Designing a minibinder for a DUF6968 domain-containing protein

How can a small protein grip a surface that mixes hydrophobic side chains with acidic and polar ones? Hydrophobic groups favor burial, while polar groups need partners to replace the water they lose. That is the problem at this site on a DUF6968 domain-containing protein from Pseudomonadota.

Target sequence: MAVGQLNQNWIAQRTLLAMDADGREFALTFGVGAPYETGTGECACAVLLDGLERAPHVLFGVDTWQALQLGVQFAIHMLQGFVAQGGQLLWPQEREPMAISELIPAMLPPLAR

Starting minibinder, 66 residues: MRKRVLELRLSKGSKVTVVQYENGEAVVFTSAVEAEFIQEGEEFFVVLVDKHGKATLYRAEVLDEQ

Predicted structure:
Amino acid sequence: MAVGQLNQNWIAQRTLLAMDADGREFALTFGVGAPYETGTGECACAVLLDGLERAPHVLFGVDTWQALQLGVQFAIHMLQGFVAQGGQLLWPQEREPMAISELIPAMLPPLAR
Amino acid sequence: MRKRVLELRLSKGSKVTVVQYENGEAVVFTSAVEAEFIQEGEEFFVVLVDKHGKATLYRAEVLDEQ
Repeated sequence: MAVGQLNQNWIAQRTLLAMDADGREFALTFGVGAPYETGTGECACAVLLDGLERAPHVLFGVDTWQALQLGVQFAIHMLQGFVAQGGQLLWPQEREPMAISELIPAMLPPLAR
Repeated sequence: MRKRVLELRLSKGSKVTVVQYENGEAVVFTSAVEAEFIQEGEEFFVVLVDKHGKATLYRAEVLDEQ
């Protein structure tokens, strides 16, 4: 077990029900960790995509504000990619389809320029 | 579609994260106004366009790949 990777303190997260193009259902948890200074001149923000990715990813910015913004953008991009490949996101209790726009007011296109 | 997530260090010292898809498209997560990821064999580059429209090409080193 990579204990260091599991020690991320997620400051925001949400669990959805996901269904891939083959109809397989799974729990999908996405979130972001507290952005931090790396000590090498940049800031970082960890991104959780449990169910879609094997391990958290890290986004980098010039400060903690930007690192957080890039982390959120990365999470939304990956969710958009899942849907673009035929996946579906569902509200866990209602099991009703959820559009990406319901996560943020302004949606980015799946393959932004 | 298959993809990989790359953590890169640019020649100017900064780090960026890139999602590269098997169809050749890539997304660079950066503060720059525009960016492009270029792979030529085993060499990697990132072009960053600043707010004034100036494009700069940086060589990139892969630090992590998933």

The target offers a strand running from His57 to Phe60, helical residues including Phe74, His77 and Met78, and the acidic loop residues Glu42 and Glu53. The binder meets them mainly with its first three strands. All structures here, and all verdicts on whether binding rises, falls or holds, come from computation rather than measurement. Each variant is made from, and compared with, the best design so far, called the parent.

Problem: What does the edit Glu25→Tyr do in the binder's third strand?

Solution: It is predicted to be neutral. Neither glutamate nor tyrosine keeps a steady contact with the target, so the new ring apparently has nothing to grip. The parent stays.

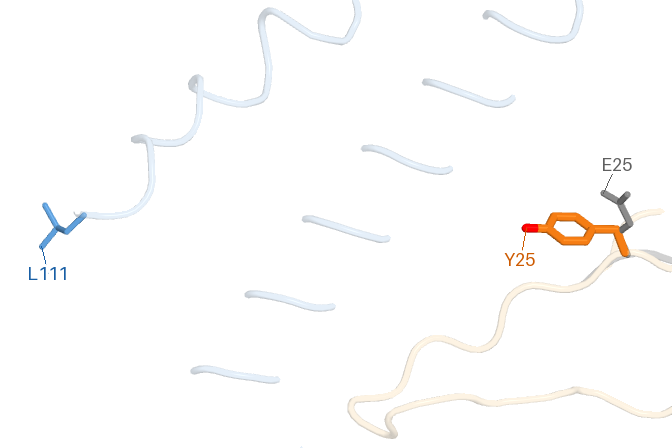
Glu25→Tyr near target Leu111, with the old side chain gray, the new one orange and the target blue. In every panel, a dashed line is a polar contact in that particular model; the discussion ignores those that don't recur across predictions.

Problem: How does Glu34→Met fare in the binder's fourth strand?

Solution: Predicted binding is about the same, and the edit is dropped. Methionine replaces a charge with a flexible hydrophobic chain, but neither residue engages the target consistently.

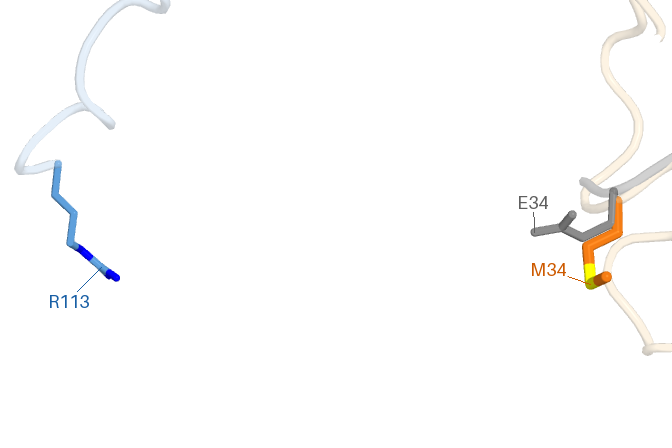
Glu34→Met near target Arg113.

Problem: What follows from pairing Lys3→His, in the binder's first strand, with Ser31→Ala, in a loop?

Solution: The pair is predicted to improve binding and is carried forward. His3 replaces lysine's salt bridge to target Glu53 with a hydrogen bond and still lies against target Met78, which binder Val19 now also reaches. Ala31 loses serine's hydrogen bond to target Gln66 but keeps the packing. This variant alone cannot say which edit helps.

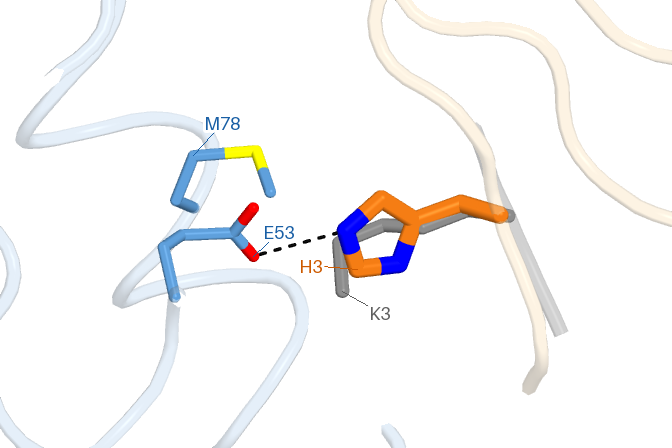
Lys3→His with target Glu53 and Met78.

Problem: What is the effect of Glu7→Ala in the binder's first strand?

Solution: It is predicted to be beneficial, and this variant becomes the parent. Glutamate rested against target Phe60, whereas alanine only grazes it, and binder Lys15 gains a hydrogen bond to target Thr40. Holding a carboxylate beside a hydrophobic ring may cost more than the contact is worth.

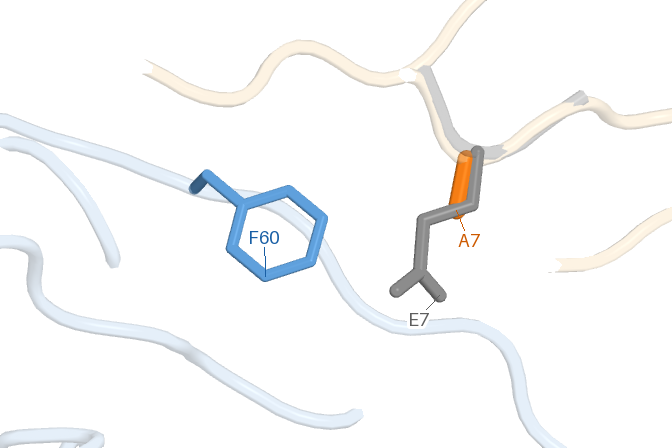
Glu7→Ala with target Phe60.

Problem: What happens with Lys15→Gln, in the binder's second strand, plus Gln66→Phe at its C-terminus?

Solution: Together they are predicted to impair binding severely, so neither is kept. Gln15 still meets target Phe60, but gives up the hydrogen bond to target Thr40 and trades the salt bridge with target Glu42 for a backbone hydrogen bond. Phe66 lies against target His57, as glutamine did. The lost charge pair may matter, but the two effects cannot be separated.

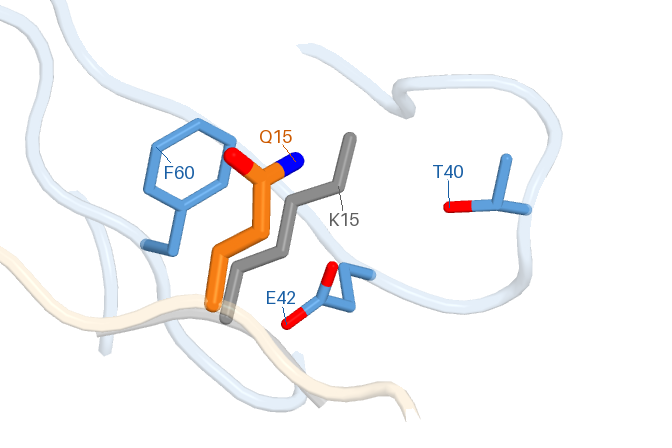
Lys15→Gln with target Thr40, Glu42 and Phe60.

Problem: How does Ala7→Asn compare with the parent?

Solution: The edit is predicted to be deleterious, and alanine stays. Asparagine restores packing against target Phe60, and binder Gln66 gains a hydrogen bond to target His57, but binder Lys15 loses its bond to target Thr40. Both asparagine and glutamate trail alanine, suggesting that polar groups sit poorly beside this ring.

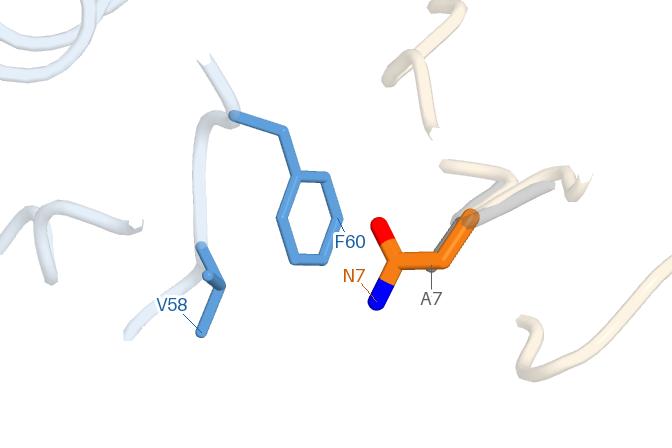
Ala7→Asn with target Val58 and Phe60.

Problem: What comes of Glu42→Asp in one of the binder's own loops?

Solution: This is predicted to be neutral and is not kept. The side chain shortens while retaining its charge, and neither version has a lasting contact with the target.

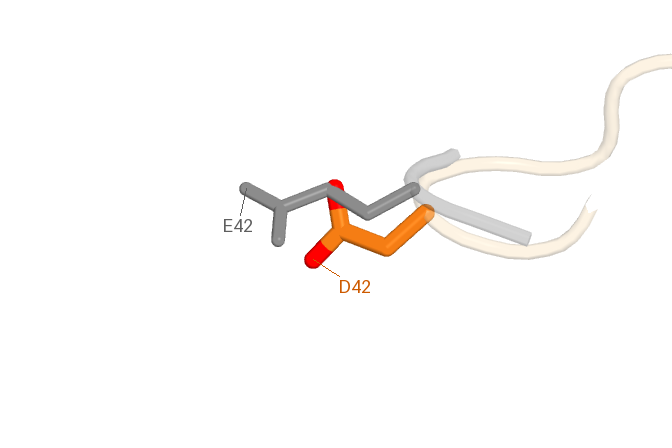
Binder Glu42→Asp, with no target residue close enough to draw.

Problem: What does the binder's His3→Tyr edit do?

Solution: It is predicted to impair binding, so the parent stands. Tyrosine keeps the hydrogen bond to target Glu53 and the contact with target Met78, and adds packing against Glu53. These contacts do not explain the loss, though the longer ring system may fit less comfortably.

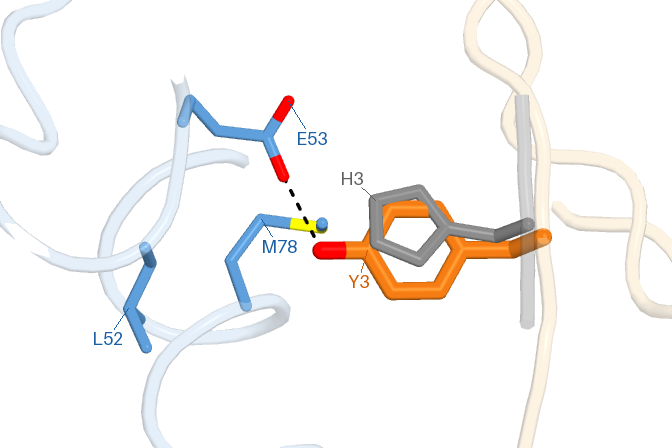
His3→Tyr with target Leu52, Glu53 and Met78.

Problem: And what about the reversal, His3→Lys?

Solution: The prediction is deleterious, and histidine is retained. Lysine regains the salt bridge with target Glu53 and still touches target Met78, but binder Val19 loses its contact with Met78. This isolates one of the earlier paired edits and supports a benefit from His3 itself, perhaps because its compact ring bonds to the acid while allowing close packing nearby.

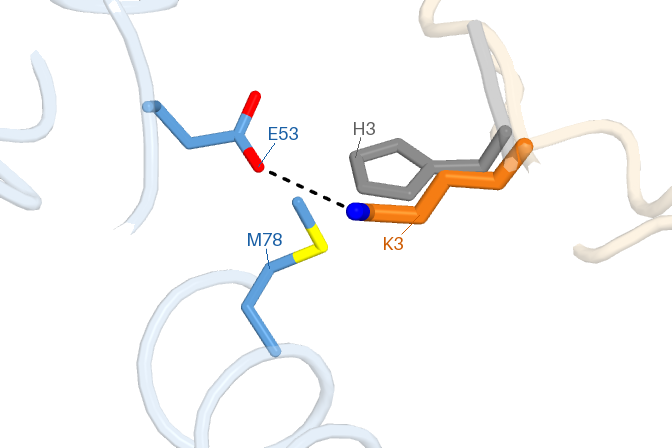
His3→Lys with target Glu53 and Met78.

Problem: How do Val5→Ala and Phe29→Met fare together, in the binder's first and third strands?

Solution: A large loss of binding is predicted, and both are discarded. Ala5 no longer reaches target Phe74 and only brushes target His57. Met29 holds on to target Leu59, Gln73 and Phe74 but loses His77. The binder shifts, and its Lys15 loses the bond to target Thr40. Thinning the hydrophobic center probably loosens the fit, though neither edit can be singled out.

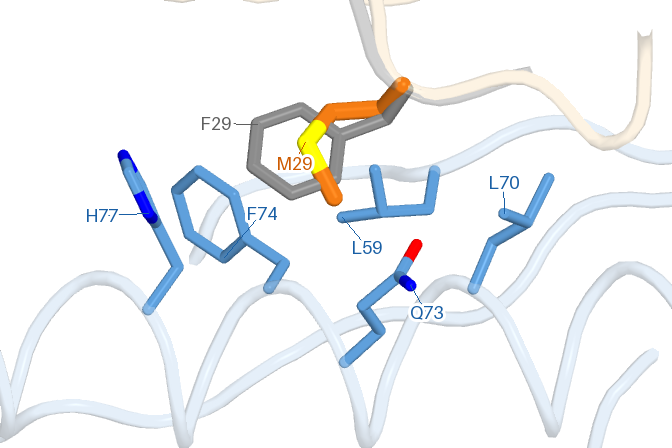
Phe29→Met with target Leu59, Leu70, Gln73, Phe74 and His77.

Problem: What is the result of Ala31→Gly in the binder's loop?

Solution: It is predicted to be neutral, and alanine remains. Packing against target Gln66 fades to a light touch on that residue and target Leu70, and binder Lys15 again loses its bond to target Thr40. Neither the methyl group nor that bond appears essential.

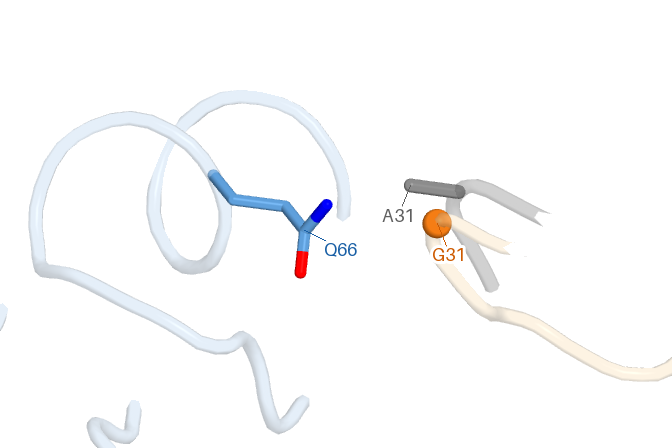
Ala31→Gly with target Gln66.

Problem: What follows from Met1→Asp, at the binder's N-terminus, combined with Lys15→Arg?

Solution: The combination is predicted to be strongly deleterious and is set aside. In the parent, Met1 makes a backbone hydrogen bond with target Gln85, and Lys15 engages target Thr40, Glu42 and Phe60. The variant cannot be placed reliably on the target, so its contacts are unknown and either edit could be responsible.

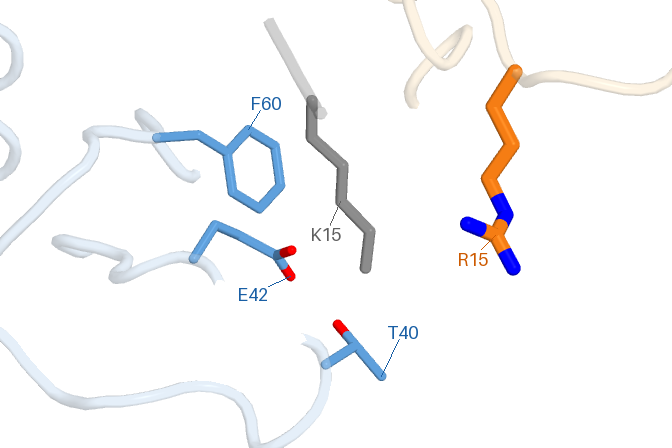
Lys15→Arg with target Thr40, Glu42 and Phe60, the variant laid onto the parent's pose.

Problem: What does the binder's Lys15→Leu edit do by itself?

Solution: It is predicted to impair binding, and lysine stays. Leucine still lies against target Glu42 and Phe60 but offers neither the salt bridge to Glu42 nor the hydrogen bond to target Thr40. A likely cost is leaving those polar groups beside a bulky hydrocarbon with no replacement partner.

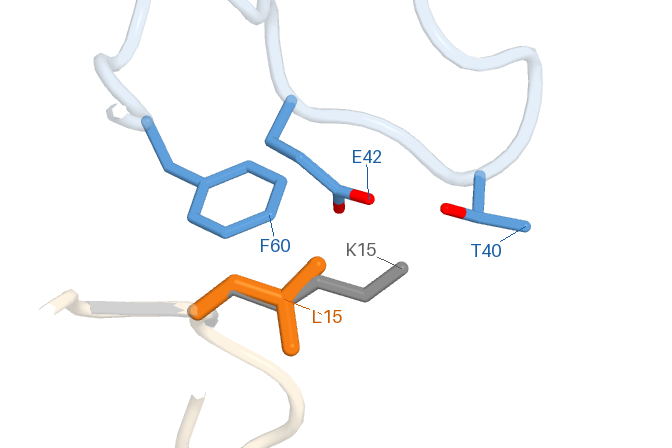
Lys15→Leu with target Thr40, Glu42 and Phe60.

Problem: How does the binder respond to Phe29→Ala together with Ala31→Ser?

Solution: Predicted binding falls sharply, so the parent is unchanged. The phenyl ring nestled among target Leu59, Gln73, Phe74 and His77, whereas alanine just skims target Leu59 and Leu70. Ser31 regains its hydrogen bond to target Gln66, but binder Tyr21 stops packing against target His77, and binder Lys15 loses its bond to target Thr40. The missing ring is the likelier cause, although this pair does not isolate it.

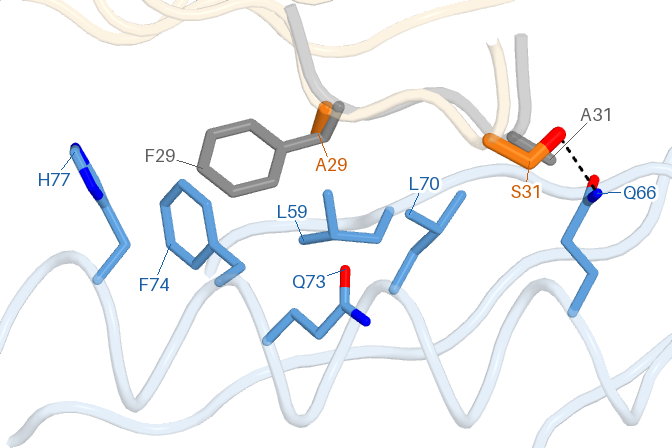
Phe29→Ala and Ala31→Ser with target Leu59, Gln66, Leu70, Gln73, Phe74 and His77.

Problem: What happens with Lys15→Ala in the binder?

Solution: The edit is predicted to be neutral and is not adopted. Alanine touches target Glu42 and Phe60, and binder Ala7 closes in on Phe60. Meanwhile binder Arg9 takes over both the salt bridge to target Glu42 and the hydrogen bond to target Thr40. Alanine may leave room for this substitute where leucine does not.

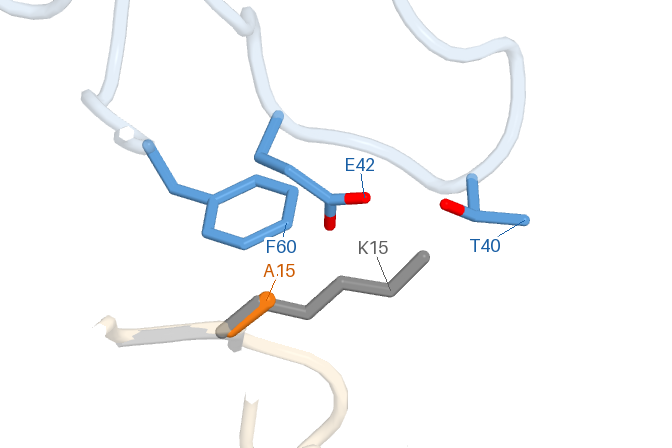
Lys15→Ala with target Thr40, Glu42 and Phe60.

Problem: What is the effect of Met1→Gln on the binder?

Solution: It is predicted to be highly deleterious, and methionine is kept. No dependable arrangement of the complex emerges. Methionine's backbone hydrogen bond to target Gln85 does not explain this, since glutamine has the same backbone. The result does suggest that Met1→Asp could have driven the earlier loss without help from Arg15.

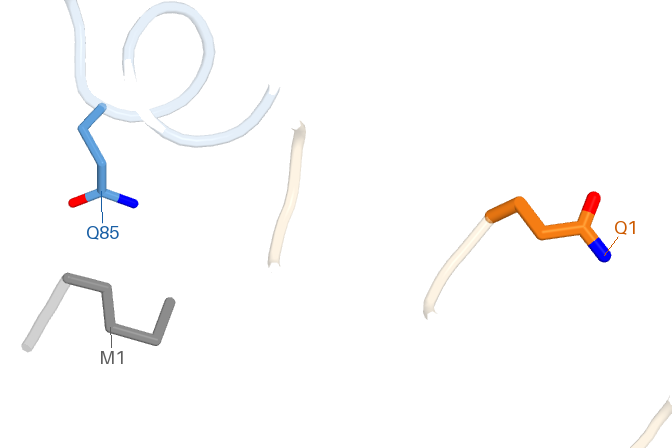
Met1→Gln with target Gln85, the variant laid onto the parent's pose.

Problem: What does Thr30→Arg do in the loop after the binder's third strand?

Solution: This edit is predicted to impair binding and is dropped. Both residues make only glancing contact with target Leu70. Arginine adds length and charge without finding a partner on the target, but the contacts offer no clear reason for the decline.

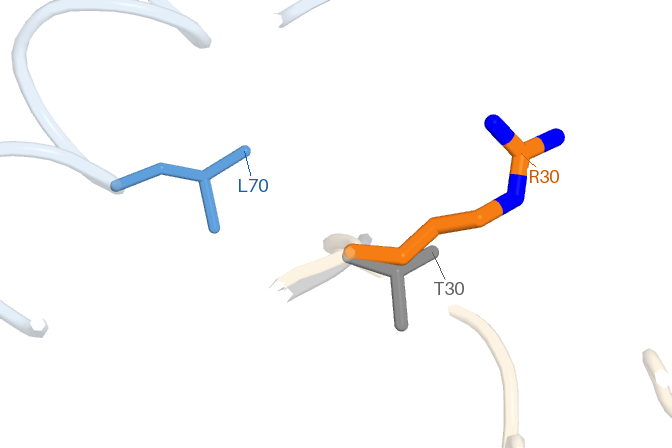
Thr30→Arg with target Leu70.

Problem: How do Tyr21→Trp and Phe29→Tyr fare together, in the binder's second and third strands?

Solution: They are predicted to be deleterious, and neither is kept. Trp21 loses tyrosine's hydrogen bond and packing with target His77, and merely brushes target Gln85. Tyr29 retains target Leu59, Phe74 and His77 but loses Gln73. Binder Val5 also parts from target Phe74, and binder Val19 from target Met78. The larger side chains may prop the surfaces apart, though their separate roles are unresolved.

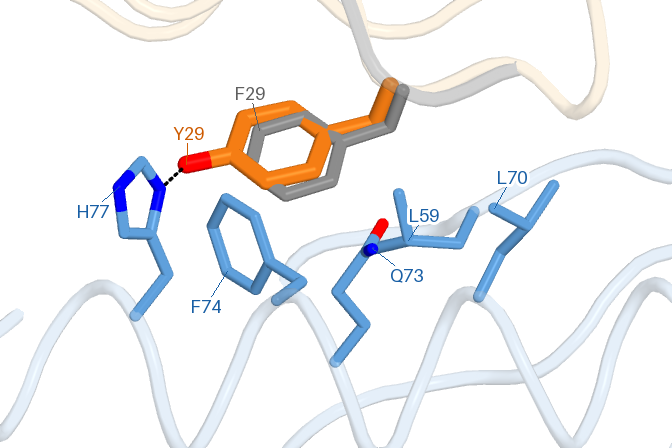
Phe29→Tyr with target Leu59, Leu70, Gln73, Phe74 and His77.

The best design overall carries Lys3→His, Glu7→Ala and Ser31→Ala. It is predicted to bind far better than the start, with a confidently modelled interface.

Final sequence: MRHRVLALRLSKGSKVTVVQYENGEAVVFTAAVEAEFIQEGEEFFVVLVDKHGKATLYRAEVLDEQ

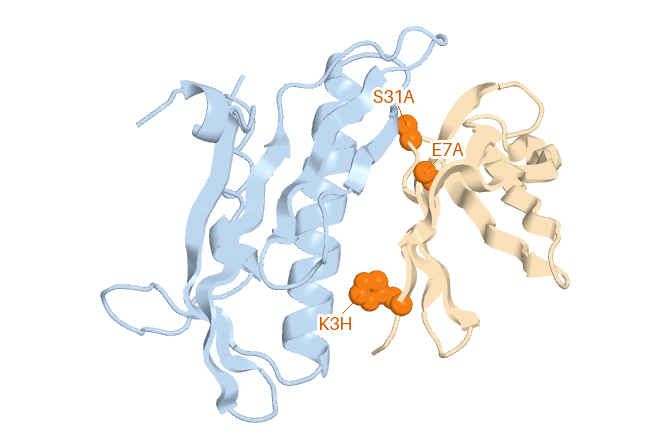
The final complex, with the target pale blue, the binder pale orange and the side chains that differ from the start as orange spheres.

For this target, the predictions favor a close-fitting hydrophobic center. Binder Val5, Val19 and Phe29 cover target Phe74 and its surroundings, while binder Tyr21 and Val27 meet target His77. Shrinking or enlarging residues in this cluster fares poorly, although the evidence comes from paired edits. Binder Thr17, never varied, hydrogen-bonds to the backbone of target Val58.

At the edges, the predictions favor binder His3 over lysine or tyrosine beside target Glu53 and Met78, and a small nonpolar residue at binder position 7 beside target Phe60. Target Glu42 appears to want a positive partner, either binder Lys15 or, when position 15 is alanine, binder Arg9. Binder position 31 accepts alanine or glycine, and the edits tried at 25, 34 and 42 make little difference. On the binder, the models argue against replacing Met1 with a polar residue, and against glutamate or asparagine at 7, leucine at 15 and arginine at 30.